# Side-chain swaps in a minibinder against ribonuclease VapC

Our target was the ribonuclease VapC from the DPANN group: MILLDTDIFIDHLRNVKSALDFFESLQQRDDVFFSAITEAELIAGSENNDPEKKEVLLHFLFCWNKIEVTNPIAVLAGDLKRKYNFLLPDAIIAATALHNNMEILTRNLKDFKKIKGLIVKAPY

We started from this minibinder: MNFSENLSEEQRAALEEIHDRFMEHDAFSDEDRAIIERLAAEYADDDNALFRRFMRRALQIARQ

All the structures and binding effects you will meet here were predicted by computation, and none was measured.

## R57Q

Let's begin with R57Q, which left the modelled interface about as good as before. The binder's arginine had lain against target F62, C63 and N65, hydrogen-bonding to N65. Glutamine made no lasting contact, but the binder also docked differently, making the side chains hard to compare. The starting design remained the parent.

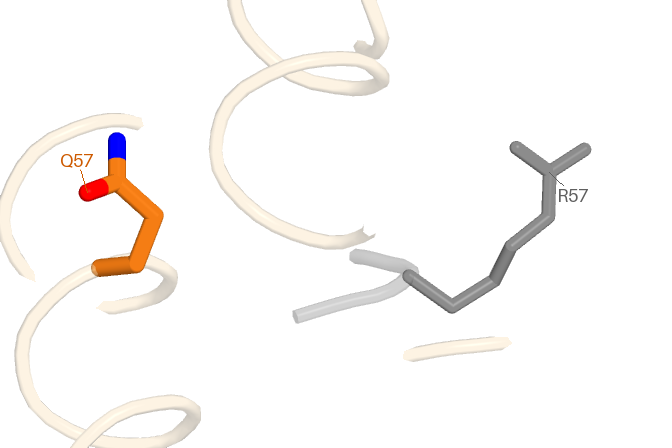
R57Q with the old binder overlaid on the new pose, old side chain gray and new orange; target residues, blue in these close-ups, are too distant to appear. In every panel, a dashed line is a polar contact in that particular model; the description keeps to bonds found in a majority of the models.

## A49G+R53M+A58V

With A49G+R53M+A58V, the modelled interface deteriorated sharply, and the binder could not be placed reliably. Its R53 had hydrogen-bonded to the target backbone at Q27, R29 and C63, which methionine's side chain cannot do. That makes R53M a suspect, although glycine may have loosened the helix and valine may have crowded target F62.

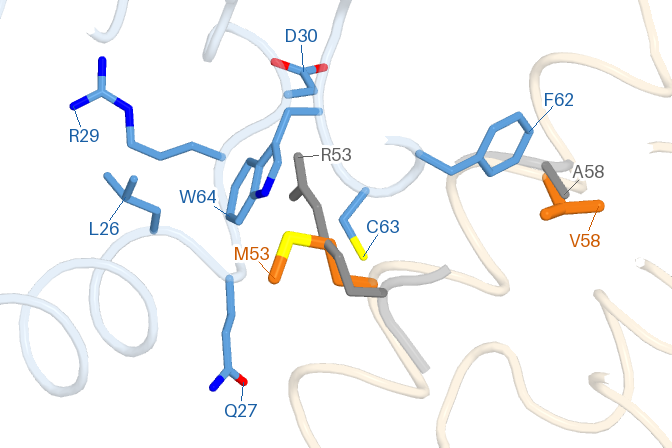
R53M and A58V with target L26, Q27, R29, D30, F62, C63 and W64.

## F3I+F54L+I61S

F3I+F54L+I61S also brought a large deterioration in the modelled interface, leaving the pose uncertain. Together, the three original side chains had covered target H59, F60, F62 and C63. Every replacement was smaller, so lost hydrophobic coverage is plausible, but we cannot single out a swap.

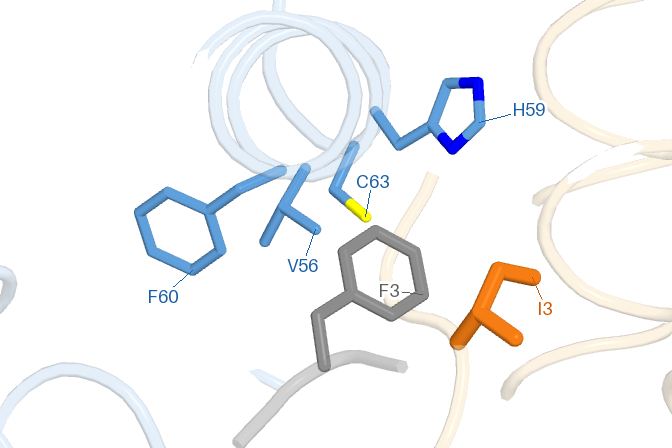
F3I, overlaid on the earlier design's pose, with target V56, H59, F60 and C63.

## Q60R

After Q60R, the modelled interface was essentially unchanged. On the binder's third helix, a hydrogen bond to target D30 became a salt bridge. The charges matched, yet we kept the parent; perhaps the cost of shedding water offset the attraction.

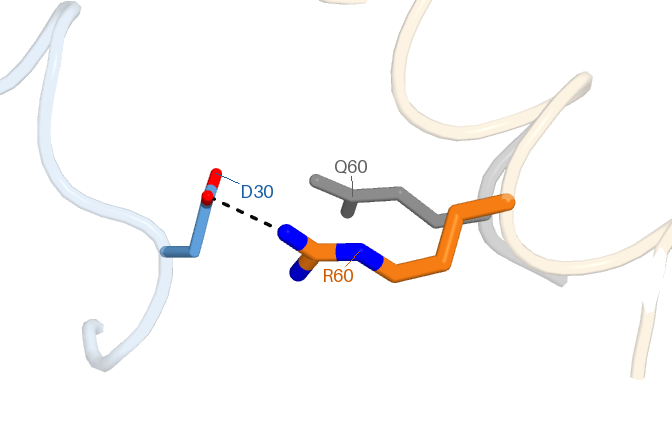
Q60R beside target D30.

## M23R+A49S+R57Q

The modelled interface improved with M23R+A49S+R57Q, and this variant became the parent. Where methionine had made no lasting contact, binder R23 formed a salt bridge with target E55. S49 offered a hydroxyl to target E24, which alanine could not. Q57 now hydrogen-bonded to target N65 and the W64 backbone. Remember that R57Q alone had been neutral, so the gain probably needed at least one of its companions.

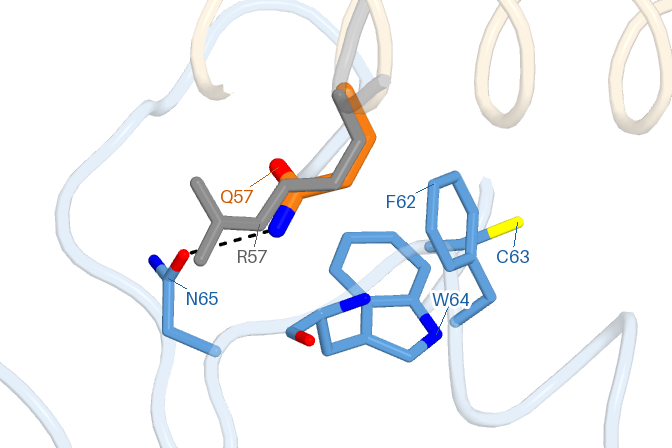
R57Q with target F62, C63, W64 and N65.

## H19F

H19F improved the modelled interface again and was carried forward. Both rings, on the binder's first helix, touched the same target residues: L58, H59 and F62. Why the gain, then? Phenylalanine is larger and less polar, and presumably suited this largely hydrophobic patch better. Binder M1 also settled against target F60.

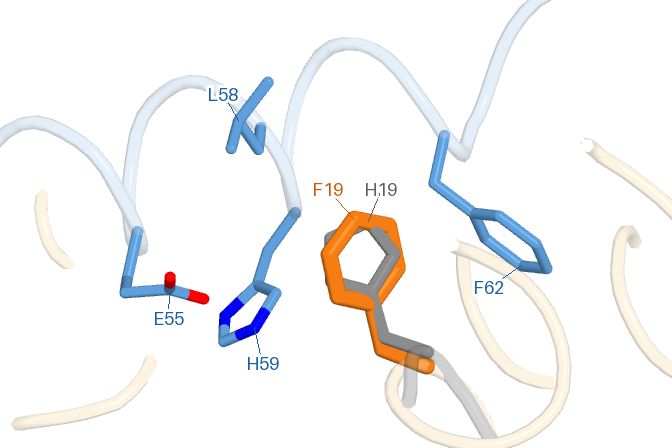
H19F with target E55, L58, H59 and F62.

## D26A

On trying D26A, we saw the modelled interface deteriorate. This binder loop residue had formed a salt bridge with target K66, and alanine put nothing in its place. Contacts from binder M1 and L15 vanished too, so the bridge need not be the explanation.

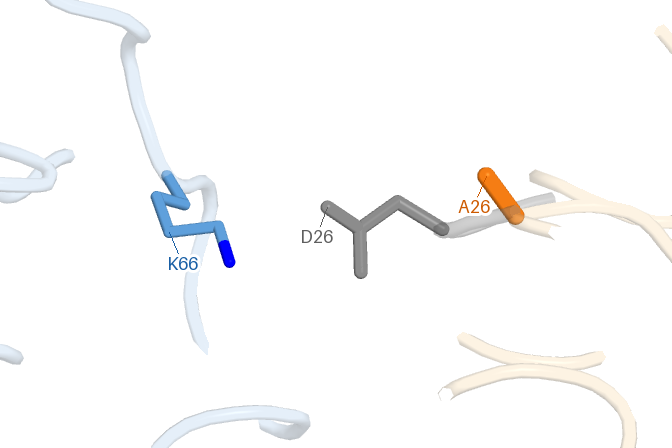
D26A beside target K66.

## D26G+L39I+Q60R

D26G+L39I+Q60R gave us an improved modelled interface and a new parent. Notice that the bridge to target K66 was lost here too, so it was dispensable in this combination; glycine may suit the loop better than alanine. Binder position 39 stayed clear of the target. R60 paired with target D30 and also hydrogen-bonded to N65. Since Q60R alone had been neutral earlier, the credit stays with the group.

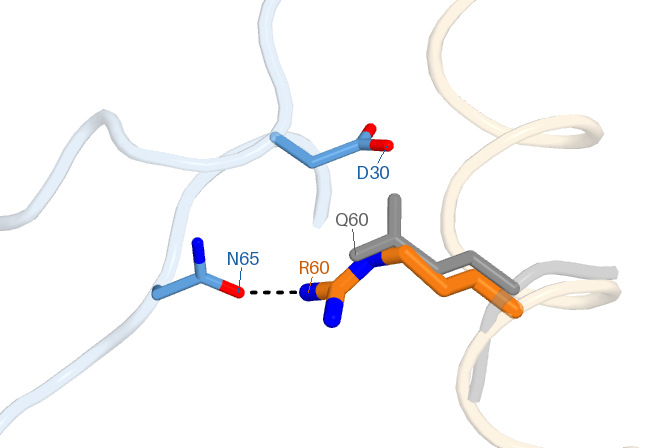
Q60R with target D30 and N65.

## S49T

The modelled interface deteriorated with S49T. Threonine kept the backbone hydrogen bond to target Q27 and leaned against that residue, but lost serine's bond to E24. Its extra methyl group may have turned the hydroxyl away.

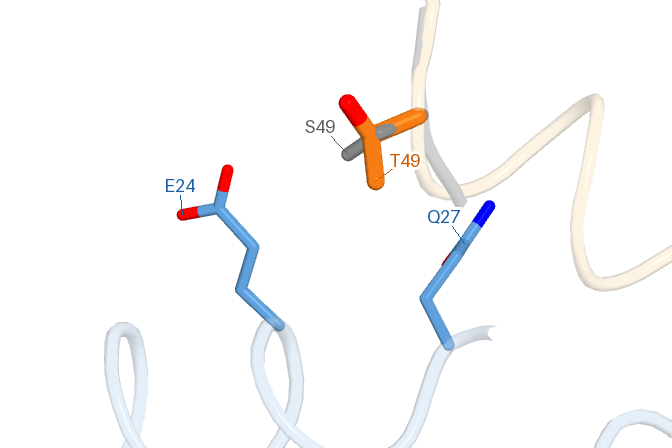
S49T with target E24 and Q27.

## R23M+S49P+Q57R

Deterioration of the modelled interface also followed R23M+S49P+Q57R. Binder R23, by now resting on target L58, gave way to a methionine that only grazed it. Proline, lacking both a hydroxyl and a backbone NH, lost the bonds to target E24 and Q27. Arginine at 57 still reached target N65 but missed the W64 backbone. Any of these could have contributed.

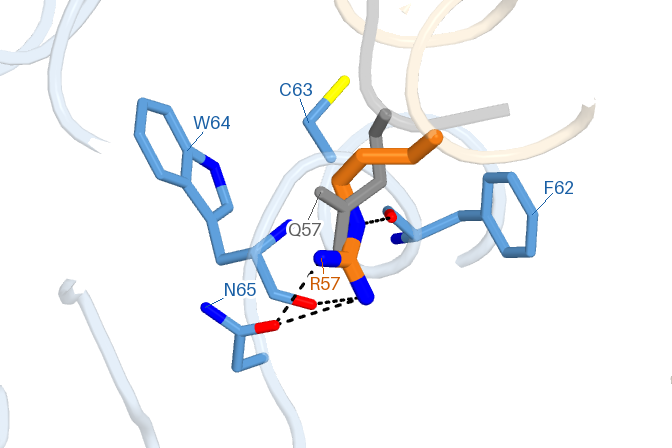
Q57R with target F62, C63, W64 and N65.

## R21I+A41S+Q57R

For R21I+A41S+Q57R, the modelled interface deteriorated severely. Binder positions 21 and 41 had no lasting target contact before or after, while R57 again missed the target's W64 backbone. Binder M1 and R23 lost contacts as well. None of this readily explains so large a drop; the swaps may have disturbed the binder's own helices.

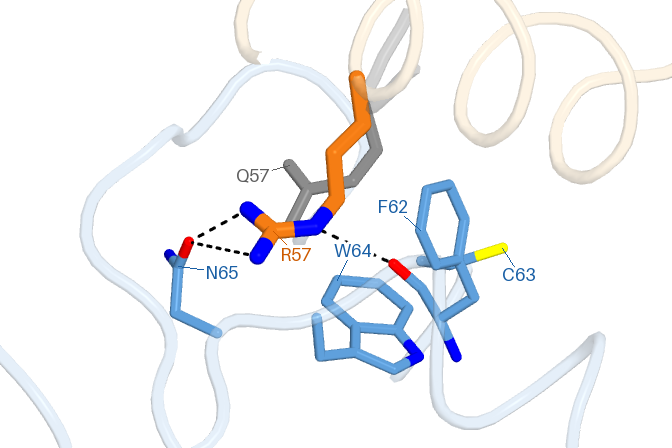
Q57R beside target F62, C63, W64 and N65.

## M1H+F28I+I61Y

M1H+F28I+I61Y made the modelled interface deteriorate. Binder M1 had lain across target H59 and F60, with a backbone hydrogen bond to V56; histidine went to E52 instead. Isoleucine at 28 lost touch with target F62, while tyrosine at 61 stayed on it. The new polar contact apparently could not make up for the lost packing.

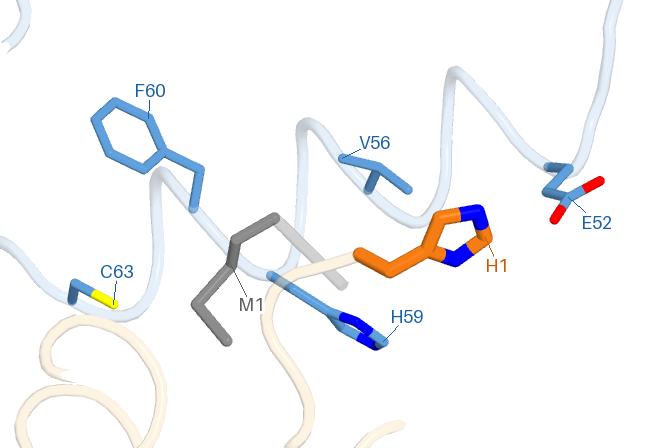
M1H with target E52, V56, H59, F60 and C63.

## N2Y+F3E+R56A

We saw a steep deterioration of the modelled interface with N2Y+F3E+R56A. Binder Y2 reached target H59, but glutamate at 3 gave up phenylalanine's contact there. Alanine at 56 lost the hydrogen bonds to target Q28 and the salt bridge to D30. Separate parts of the interface were thus disturbed at once.

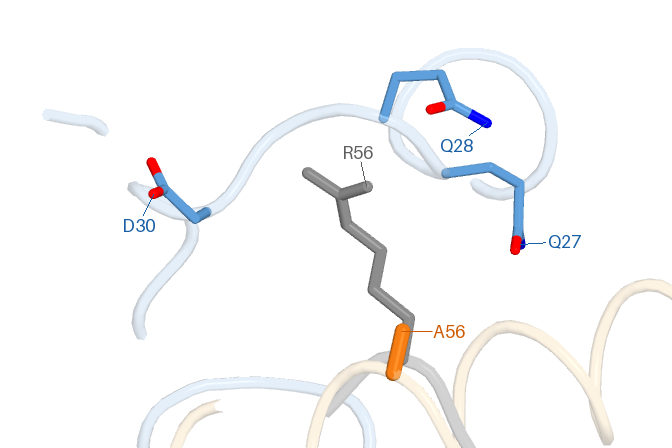
R56A with target Q27, Q28 and D30.

## R56A

R56A on its own caused the modelled interface to deteriorate, though less dramatically. Alanine was too short to reach target Q28 or D30, and binder R60 lost its salt bridge to D30 as well. So R56 seems to support a wider polar network, and the N-terminal swaps probably added to the previous variant's loss.

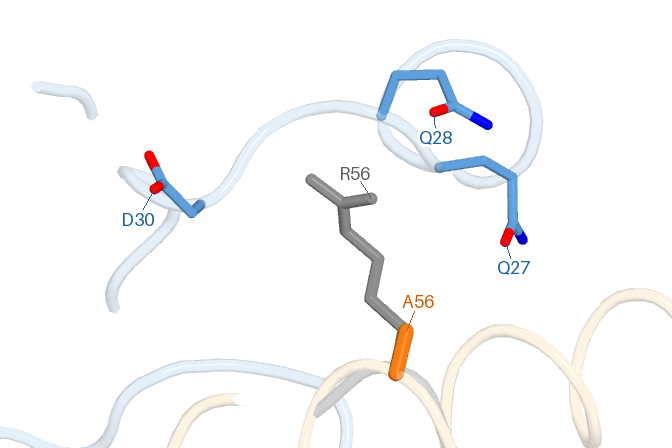
R56A beside target Q27, Q28 and D30.

## F3R

With F3R, too, the modelled interface deteriorated. Arginine did not take over the ring's contact with target H59, and binder M1 let go of V56 and F60. I would infer that phenylalanine helped seat the whole N-terminal loop.

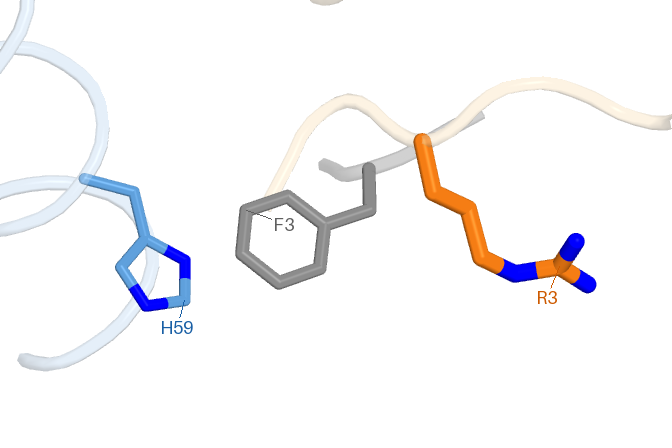
F3R beside target H59.

## F19A+F22L+F28L

The modelled interface deteriorated heavily under F19A+F22L+F28L. All three binder rings had touched target F62, and among their replacements only L22 still did. Alanine at 19 also abandoned target L58 and H59. That argues for the aromatic cluster as a whole, without telling us each ring's share.

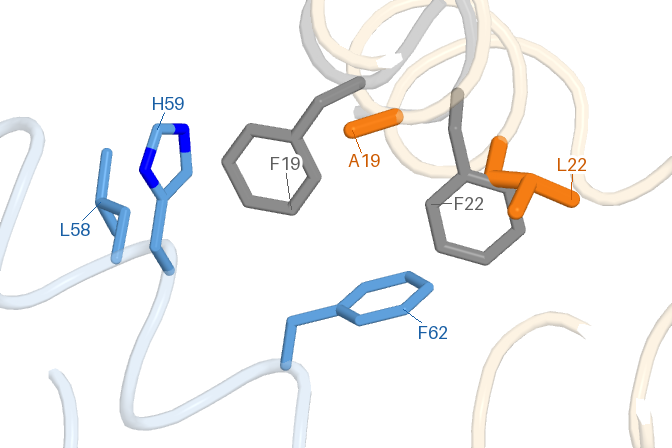
F19A and F22L with target L58, H59 and F62.

## R60G

R60G led to a deterioration in the modelled interface. The salt bridge to target D30 and the hydrogen bond to N65 disappeared, and binder Q57 lost its bond to the target's F62 backbone. Glutamine had served about as well as arginine earlier, so the trouble may lie in having no polar side chain, or in glycine weakening the helix.

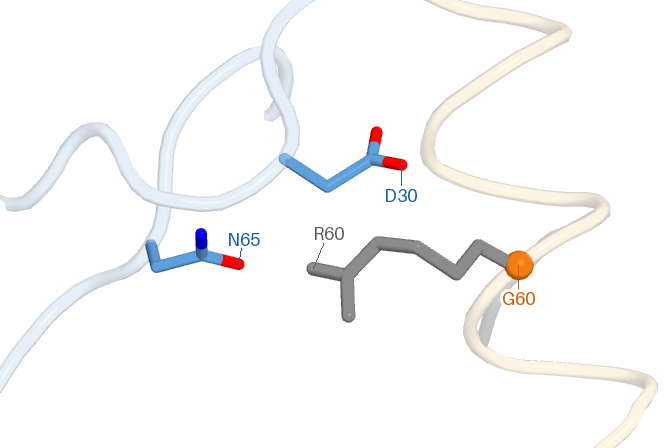
R60G with target D30 and N65.

## F3L

Even the conservative F3L saw the modelled interface deteriorate. Leucine still touched target H59, so the contacts alone don't explain this. A flat aromatic ring may simply fit against histidine better.

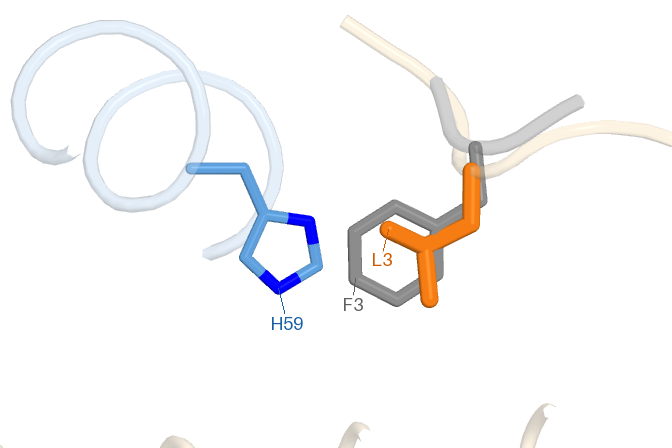
F3L beside target H59.

## What this target wants

The best design carried H19F+M23R+D26G+L39I+A49S+R57Q+Q60R, and its modelled interface was confidently placed and greatly improved over the start: MNFSENLSEEQRAALEEIFDRFREHGAFSDEDRAIIERIAAEYADDDNSLFRRFMRQALRIARQ

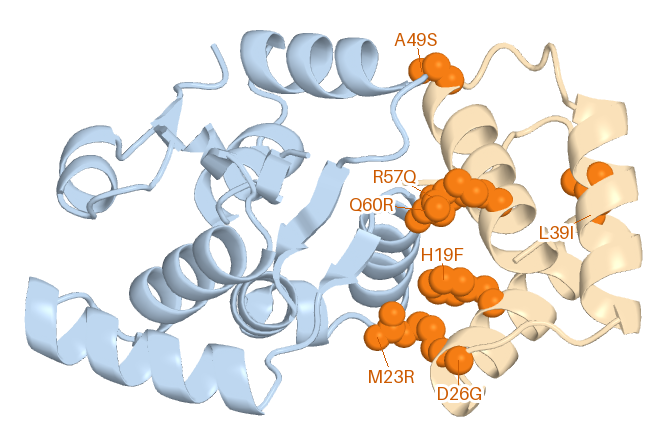
The final complex, with the target pale blue, the binder pale orange and side chains that differ from the start as orange spheres.

So what should we take home? First, the predictions favor broad hydrophobic coverage of target L58, H59, F60, F62 and C63. Binder F19, F22, F28, F54, A58 and I61 gathered around F62, while M1, F3 and L50 covered H59 or F60. Single swaps supported phenylalanine at 3 and 19; evidence for the others came from combined swaps or contacts alone.

Second, they favor long polar side chains along the binder's third helix: R53, R56 and R60 facing the target's Q27–D30 loop, and Q57, in this background, reaching N65 and the nearby backbone. Position 49 did best with a small serine able to bond to target E24.

Finally, the predictions argue against shrinking the aromatic cluster, placing a charge at binder position 3, putting threonine at 49, or stripping the side chains from 56 and 60. They also caution us against chasing salt bridges, since adding one to target D30 made little difference by itself, and the best design did without the one to K66.